# A nanobody against a Paenibacillaceae carrier domain

The surface covered by this nanobody was a mostly helical patch on a carrier domain-containing protein from Paenibacillaceae. Leucine and valine side chains lay exposed there, with aspartates, glutamates and serines around them. Every structure and outcome that follows was computed, and however reasonable the effects on binding may sound, none was measured.

The target sequence: MTTHEKIGEIIGTVLEIDADRMSQVAGDDALNDLGMDSLNCVDIVLSIEEEFDVIFNDEELLLENLNTINKLAETVEQKLGLHSVT

The starting nanobody: QVQLVESGGGVVQPGRSLRLSCAASGSYFYIIIAGWYRQAPGKQRELVASIDILEGTINYADSVKGRFTISRDNSKNTMYLQMNSLKPEDTAVYYCYAEVVFRDSSGRAVAEDYWGQGTQVTVSS

In silico complex, binder last:
Amino acid sequence: MTTHEKIGEIIGTVLEIDADRMSQVAGDDALNDLGMDSLNCVDIVLSIEEEFDVIFNDEELLLENLNTINKLAETVEQKLGLHSVT
Amino acid sequence: QVQLVESGGGVVQPGRSLRLSCAASGSYFYIIIAGWYRQAPGKQRELVASIDILEGTINYADSVKGRFTISRDNSKNTMYLQMNSLKPEDTAVYYCYAEVVFRDSSGRAVAEDYWGQGTQVTVSS
Repeated sequence: MTTHEKIGEIIGTVLEIDADRMSQVAGDDALNDLGMDSLNCVDIVLSIEEEFDVIFNDEELLLENLNTINKLAETVEQKLGLHSVT
Repeated sequence: QVQLVESGGGVVQPGRSLRLSCAASGSYFYIIIAGWYRQAPGKQRELVASIDILEGTINYADSVKGRFTISRDNSKNTMYLQMNSLKPEDTAVYYCYAEVVFRDSSGRAVAEDYWGQGTQVTVSS
């Protein structure tokens, strides 16, 4: 699965959105419109850190930087070194 | 578990300044709200200043606006309260506060409140 697909699966699990509905969420769709709040946002971040073996820093934890699948995937790929390789 | 440790309290004359520090330590956790409260003898504990980490917003009690400044040093996991133009009514025990998210032993993300031991600030002539 791609980084984006794994992150989408995590978001659907935390926000309790089924897989069919999550497949229709675009990478730049605002997650706060799907029910993301402060607590479940951190739950999403914790789940991503566990899946990818990465640690988010404080600058990366501003909600404006966590509010789309694309932003989350970009952060993860930078921490894994994937973005700089491609 | 998270531990909060305050420092920087003391006795000062009116109009002087103090800077309080609060260092957070512990295993894997994220602070989502950080702040300072104070309690004068015989009074209830009151909010002085807080930071919402995720929203990036800061709130101050009206009685300290323009005199106190809350800030953080992300690299040291440390929060500060710069207290300028101190008045006798600022005399209190000051407590560091954090609302923290971590995973509990069952693997669930939980939010819990943590408090420091308190540091005395006394403003007297």

Numbering ran sequentially along each chain, with no antibody scheme. In the starting model, the binder's Tyr28 and Tyr30 in CDR1 hydrogen-bonded to the target's Glu49, and Leu54 in CDR2 lay against the target's Ser38, Leu61 and Leu63. From CDR3, Val101 rested on the target's Leu39 and Val42, while Arg103 formed salt bridges with its Asp43 and Glu50. Each mutant was built on the best design so far, the incumbent, and compared with it.

## Glutamate 55 to phenylalanine

Changing glutamate 55 to phenylalanine in CDR2 gave a mutant that outperformed the start in silico. The glutamate had rested only on the target's Leu63, whereas the ring also reached Asn32, Asp37 and Ser38. The binder's Ile32 and Asp52 gained contacts too, though Leu54 lost its backbone hydrogen bond with the target's Leu63, and framework Arg72 its salt bridge to the target's Asp58. Broader coverage probably outweighed those losses, and this mutant became the incumbent.

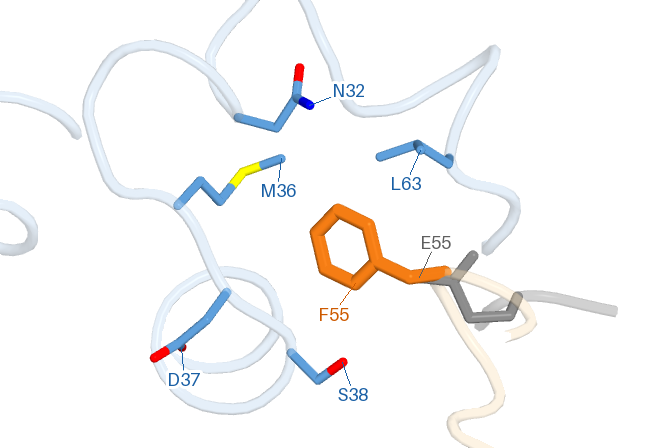
Glutamate 55 to phenylalanine, with the old side chain in gray, the new one in orange, and the target's Asn32, Met36, Asp37, Ser38 and Leu63 in blue. Throughout, dashed lines are the polar contacts of just the one model drawn; only those that persist from model to model count as bonds in the text.

## Tyrosine 28 to isoleucine

The substitution of tyrosine 28 to isoleucine in CDR1 was inferior by the score. The tyrosine had hydrogen-bonded to the target's Glu49, which isoleucine cannot do with its side chain. The new residue found no lasting contact, the pose shifted, and the binder's Leu54 left the target's Leu62. The tyrosine may have helped steady this particular pose, and it was kept.

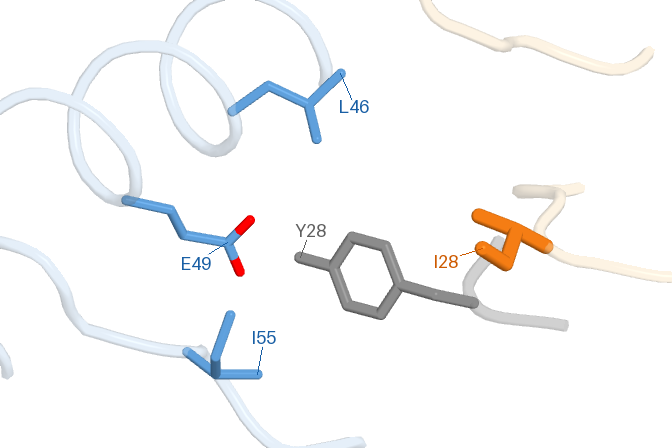
Tyrosine 28 to isoleucine, beside the target's Leu46, Glu49 and Ile55.

## Tyrosine 28 to phenylalanine, phenylalanine 55 to valine, alanine 109 to glycine

Together, tyrosine 28 to phenylalanine, phenylalanine 55 to valine and alanine 109 to glycine underperformed badly in silico. No reliable pose emerged. The substitutions removed the hydroxyl facing the target's Glu49, the ring spanning its Ser38 and Leu63, and a CDR3 methyl group beside its Asp43. Any of these might have mattered, and none was carried forward.

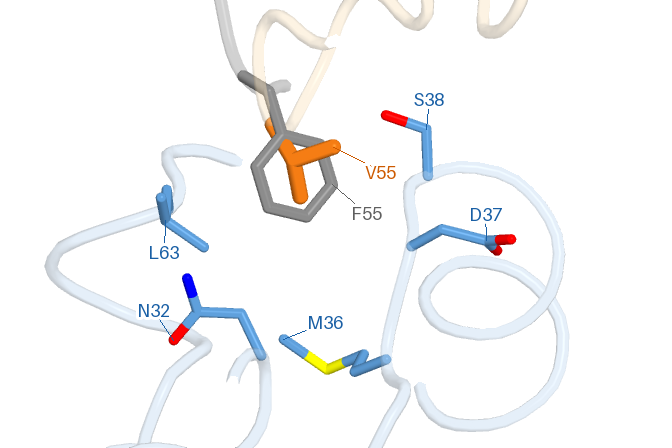
Phenylalanine 55 to valine, with the target's Asn32, Met36, Asp37, Ser38 and Leu63.

## Tyrosine 30 to methionine, phenylalanine 55 to asparagine

With tyrosine 30 to methionine and phenylalanine 55 to asparagine, the mutant was expected to be a weaker binder. Methionine kept the tyrosine's packing on the target's Val42, Leu46 and Leu61 and added Val45, but gave up the hydrogen bond to Glu49. Asparagine merely grazed the target's Leu62. The binder's Leu54 backbone bond and Arg72 salt bridge returned, while its Ile32 and Asp52 lost their contacts. Either substitution could have been responsible, and the incumbent stood.

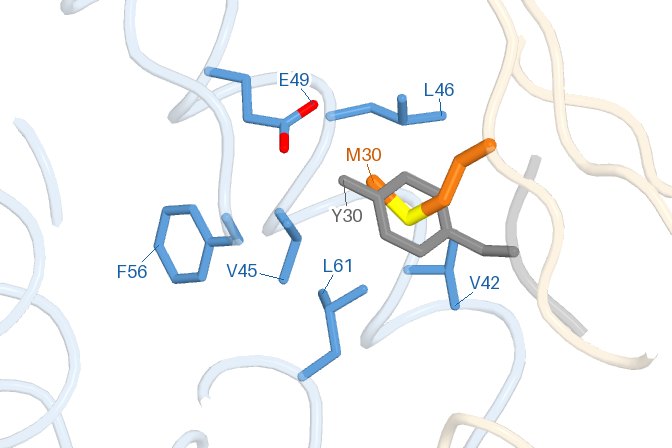
Tyrosine 30 to methionine, among the target's Val42, Val45, Leu46, Glu49, Phe56 and Leu61.

## Leucine 54 to glutamine

On its own, leucine 54 to glutamine in CDR2 was far inferior by the score. In the incumbent, the leucine sat against the target's Cys41, Leu62 and Leu63, and the mutant could not be placed with confidence. In this setting, a polar amide was presumably a poor replacement among such nonpolar neighbors.

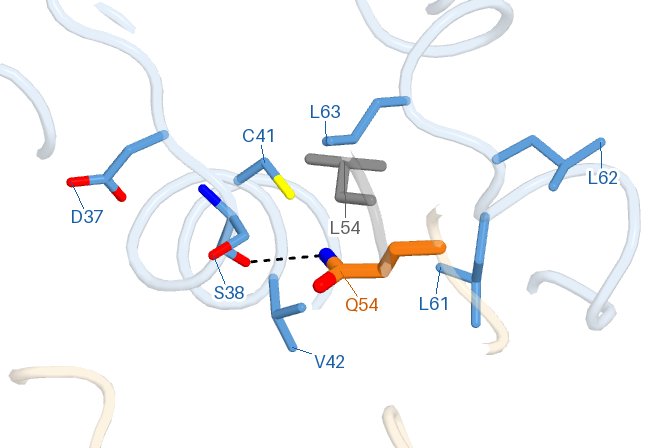
Leucine 54 to glutamine, near the target's Ser38, Cys41, Leu61, Leu62 and Leu63.

## Leucine 54 to asparagine

Leucine 54 to asparagine yielded a mutant predicted to bind much more weakly. Again the pose was uncertain. Asparagine is close to leucine in size, which suggested that polarity, more than bulk, disturbed this incumbent's packing on the target's Cys41, Leu62 and Leu63.

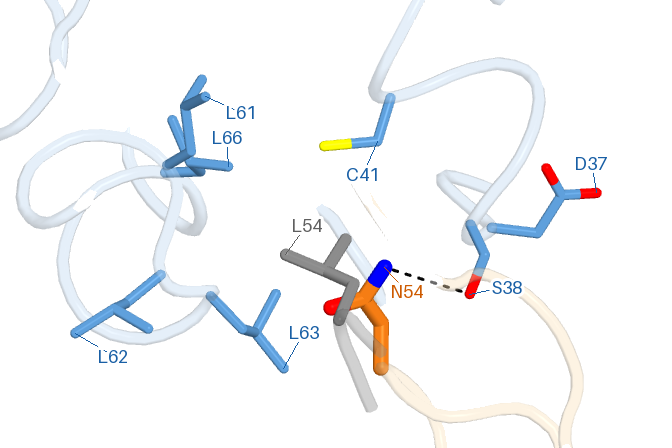
Leucine 54 to asparagine, near the target's Cys41, Leu61, Leu62, Leu63 and Leu66.

## Valine 101 to tyrosine

In CDR3, valine 101 to tyrosine underperformed by a wide margin in silico. The valine had fitted against the target's Leu39 and Val42, and the mutant had no dependable pose. A large ring may simply have lacked room against the helix, so the valine stayed.

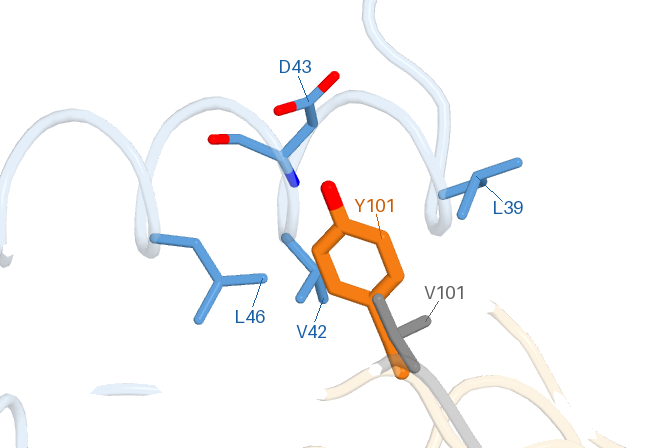
Valine 101 to tyrosine, laid onto the earlier design's pose beside the target's Leu39, Val42, Asp43 and Leu46.

## Leucine 54 to phenylalanine

The mutant carrying leucine 54 to phenylalanine was inferior by the score. It did keep a pose, but the ring exchanged the target's Cys41, Leu62 and Leu63 for Ser38, Val42, Leu61 and Leu66. The binder's Ile32 and Phe55 each lost some packing, and Arg103 swapped a hydrogen bond to the backbone of the target's Leu46 for one to Ser47. Being hydrophobic was apparently not enough, and leucine remained.

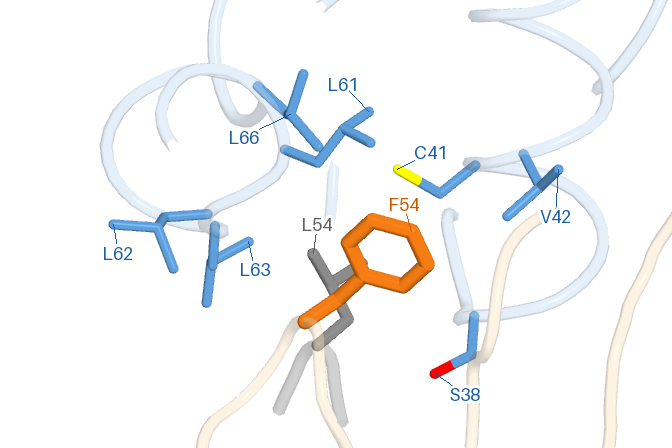
Leucine 54 to phenylalanine, among the target's Ser38, Cys41, Val42, Leu61, Leu62, Leu63 and Leu66.

## Tyrosine 30 to histidine, leucine 54 to glutamine, arginine 108 to lysine

Combining tyrosine 30 to histidine, leucine 54 to glutamine and arginine 108 to lysine produced a mutant expected to be a stronger binder, and it became the incumbent. Histidine preserved the hydrogen bond to the target's Glu49 and packed on Glu49, Phe56 and Leu61. Glutamine hydrogen-bonded to the backbone of the target's Ser38 and packed on Ser38 and Leu63, while its own backbone bonded with that of Leu63. Position 108 in CDR3 made no steady contact with either side chain.

The binder's Ile53 now reached the target's Asp58 and Leu61, and the Arg72 salt bridge returned, while the Ile32 and Asp52 contacts gained earlier disappeared. This was the same glutamine that had fared so poorly alone. Its companions may have permitted a seating in which the amide found a partner, but no single substitution could be credited.

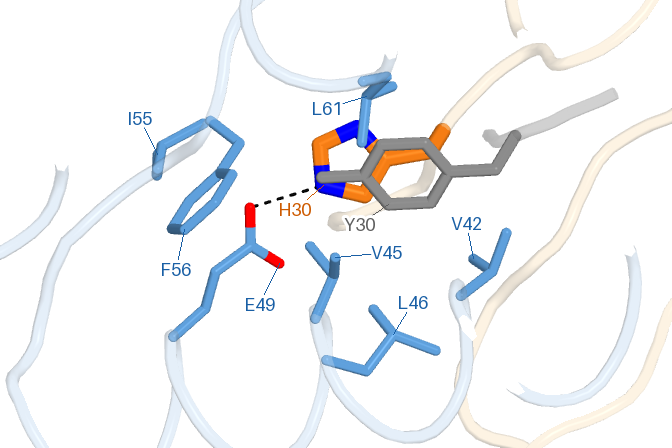
Tyrosine 30 to histidine, with the target's Val42, Leu46, Glu49, Phe56 and Leu61.

## Isoleucine 32 to valine, alanine 109 to tyrosine

Pairing isoleucine 32 to valine with alanine 109 to tyrosine was far inferior by the score. The isoleucine, in CDR1, had only brushed the target's Val42, and the alanine had packed on its Asp43. No trustworthy pose remained. Crowding by the tyrosine was one possible cause, though the valine could not be excluded, and both were dropped.

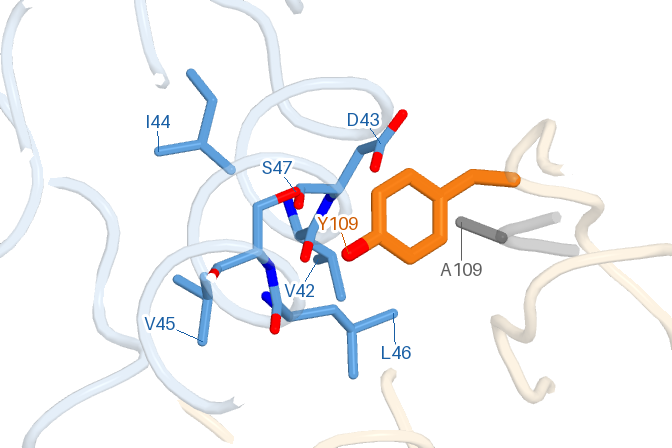
Alanine 109 to tyrosine, laid onto the earlier design's pose beside the target's Val42, Asp43, Leu46 and Ser47.

## Alanine 34 to serine, phenylalanine 55 to glutamate

The mutant with alanine 34 to serine and phenylalanine 55 to glutamate outperformed the incumbent in silico and replaced it. Position 34 in CDR1 had no persistent target contact before or after. The phenylalanine by now packed only on the target's Leu63, and the restored glutamate lightly touched Leu62 and Leu63. The ring had thus already lost its broad coverage, which may have made it dispensable, but the contacts did not explain the gain.

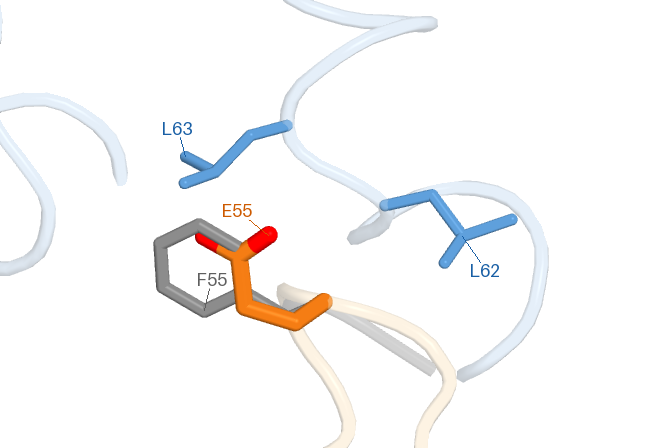
Phenylalanine 55 to glutamate, next to the target's Leu62 and Leu63.

## Alanine 109 to lysine

A mutant with alanine 109 to lysine was expected to be a much weaker binder. A positive charge near the target's Asp43 might seem attractive, yet the lysine only packed on Asp43 and Leu46, without a salt bridge. Meanwhile the binder's His30, Val101 and Arg103 lost packing on the target's Val42, Leu39 and Glu50, respectively. The longer side chain probably pushed the surfaces apart, and alanine was retained.

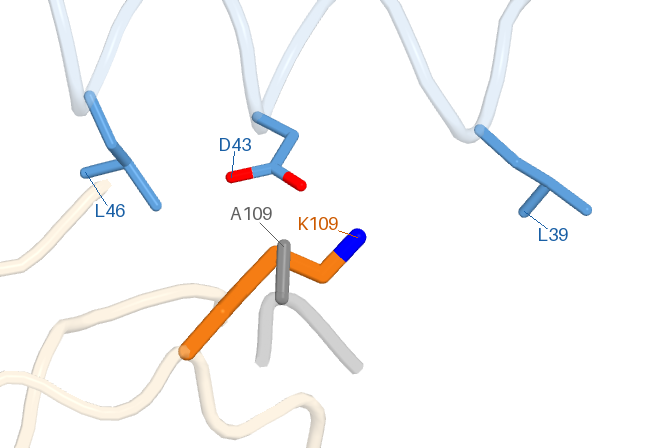
Alanine 109 to lysine, beside the target's Leu39, Asp43 and Leu46.

## Histidine 30 to asparagine, arginine 103 to tyrosine

Histidine 30 to asparagine together with arginine 103 to tyrosine underperformed severely in silico. The model settled on no convincing pose. The pair removed both the ring bonded to the target's Glu49 and the charge that bridged its Asp43 and Glu50, so their effects could not be separated. The incumbent held.

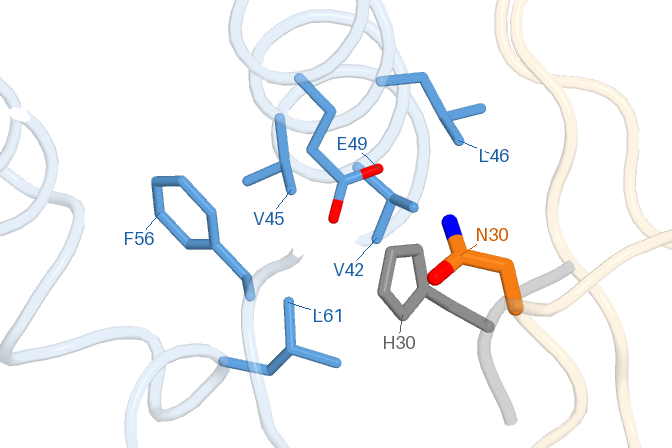
Histidine 30 to asparagine, laid onto the earlier design's pose near the target's Val42, Glu49, Phe56 and Leu61.

## Glycine 56 to arginine, phenylalanine 102 to tyrosine, arginine 103 to glycine

The combination of glycine 56 to arginine, phenylalanine 102 to tyrosine and arginine 103 to glycine was greatly inferior by the score. The new CDR2 arginine formed a salt bridge with the target's Glu59 and packed on Leu62, while position 102 skimmed Leu46 as before. Glycine at 103 gave up the salt bridges to the target's Asp43 and Glu50 and the hydrogen bond to Ser47, and the binder's His30 and Val101 also lost packing. Removing Arg103 seemed the likeliest cause, though it was not isolated, and the mutant was set aside.

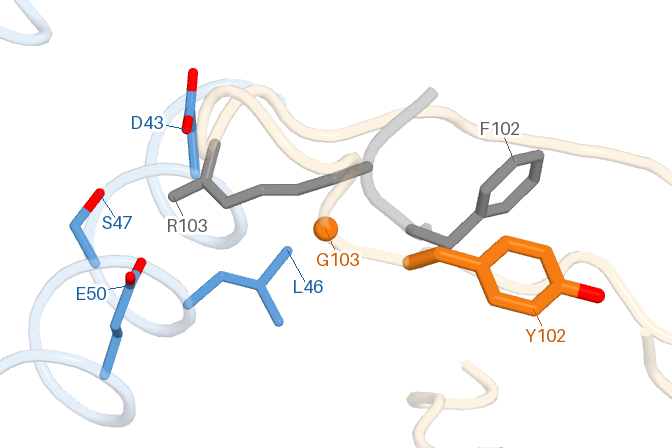
Arginine 103 to glycine and phenylalanine 102 to tyrosine, with the target's Asp43, Leu46, Ser47 and Glu50.

## Isoleucine 32 to serine

Changing isoleucine 32 to serine gave a mutant predicted to be a far weaker binder. Its placement became uncertain, which the isoleucine's faint contact with the target's Val42 could hardly explain. Perhaps that side chain supported the nanobody's own loops. It was left in place.

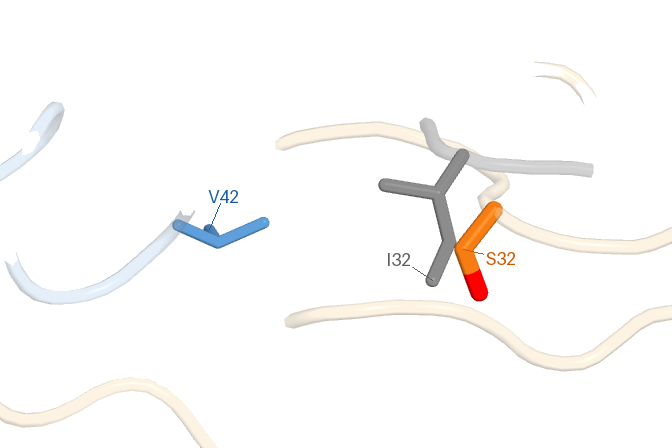
Isoleucine 32 to serine, near the target's Val42.

## Tyrosine 28 to lysine, alanine 111 to lysine

Tyrosine 28 to lysine with alanine 111 to lysine was about level with the incumbent by the score, and was not adopted. Tyr28 no longer bonded to the target's Glu49 and, like its replacement, only brushed Glu50, which may explain why a change was now tolerated. Lys111 in CDR3 grazed the target's Ser38 and Leu39. The binder's Arg103 lost its hold on the target's Glu50 but gained a hydrogen bond to the backbone of Asp43.

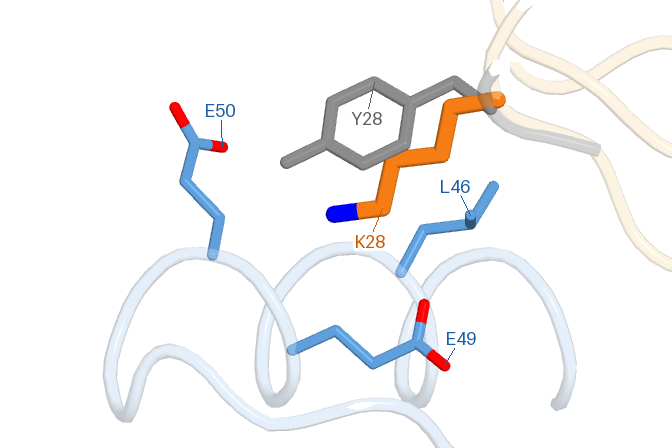
Tyrosine 28 to lysine, beside the target's Leu46, Glu49 and Glu50.

## The resulting design and what the target wanted

The best design overall was the mutant that introduced Ser34 and restored Glu55. It differed from the start by His30, Ser34, Gln54 and Lys108 and was far superior by the score, with a predicted interface of moderate confidence.

Its sequence: QVQLVESGGGVVQPGRSLRLSCAASGSYFHIIISGWYRQAPGKQRELVASIDIQEGTINYADSVKGRFTISRDNSKNTMYLQMNSLKPEDTAVYYCYAEVVFRDSSGKAVAEDYWGQGTQVTVSS

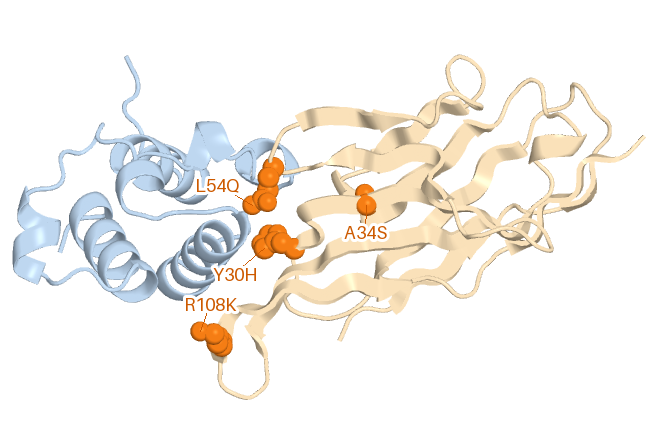
The whole final complex, with the target in pale blue, the binder in pale orange, and side chains that differ from the start as orange spheres.

In CDR3, the predictions favored an arginine at 103 to span the target's Asp43 and Glu50, a compact hydrophobic residue at 101 against its Leu39 and Val42, and a small alanine at 109. In CDR1, they favored a ring at 30 that could hydrogen-bond to the target's Glu49, with isoleucine kept at 32. The binder's Ile53, Arg72 and Asn74 gathered around the target's Asp58, though none was varied.

Preferences in CDR2 depended on context. Glutamine at 54, bonded to the backbone of the target's Ser38, was favored only in the company of His30 and Lys108, and phenylalanine at 55 helped when it could spread across the surface. The predictions argued against bulk at 101 or 109, serine at 32, and combinations that sacrificed Arg103. Despite the target's acidic residues, added positive charge brought no predicted gain in the mutants that tried it.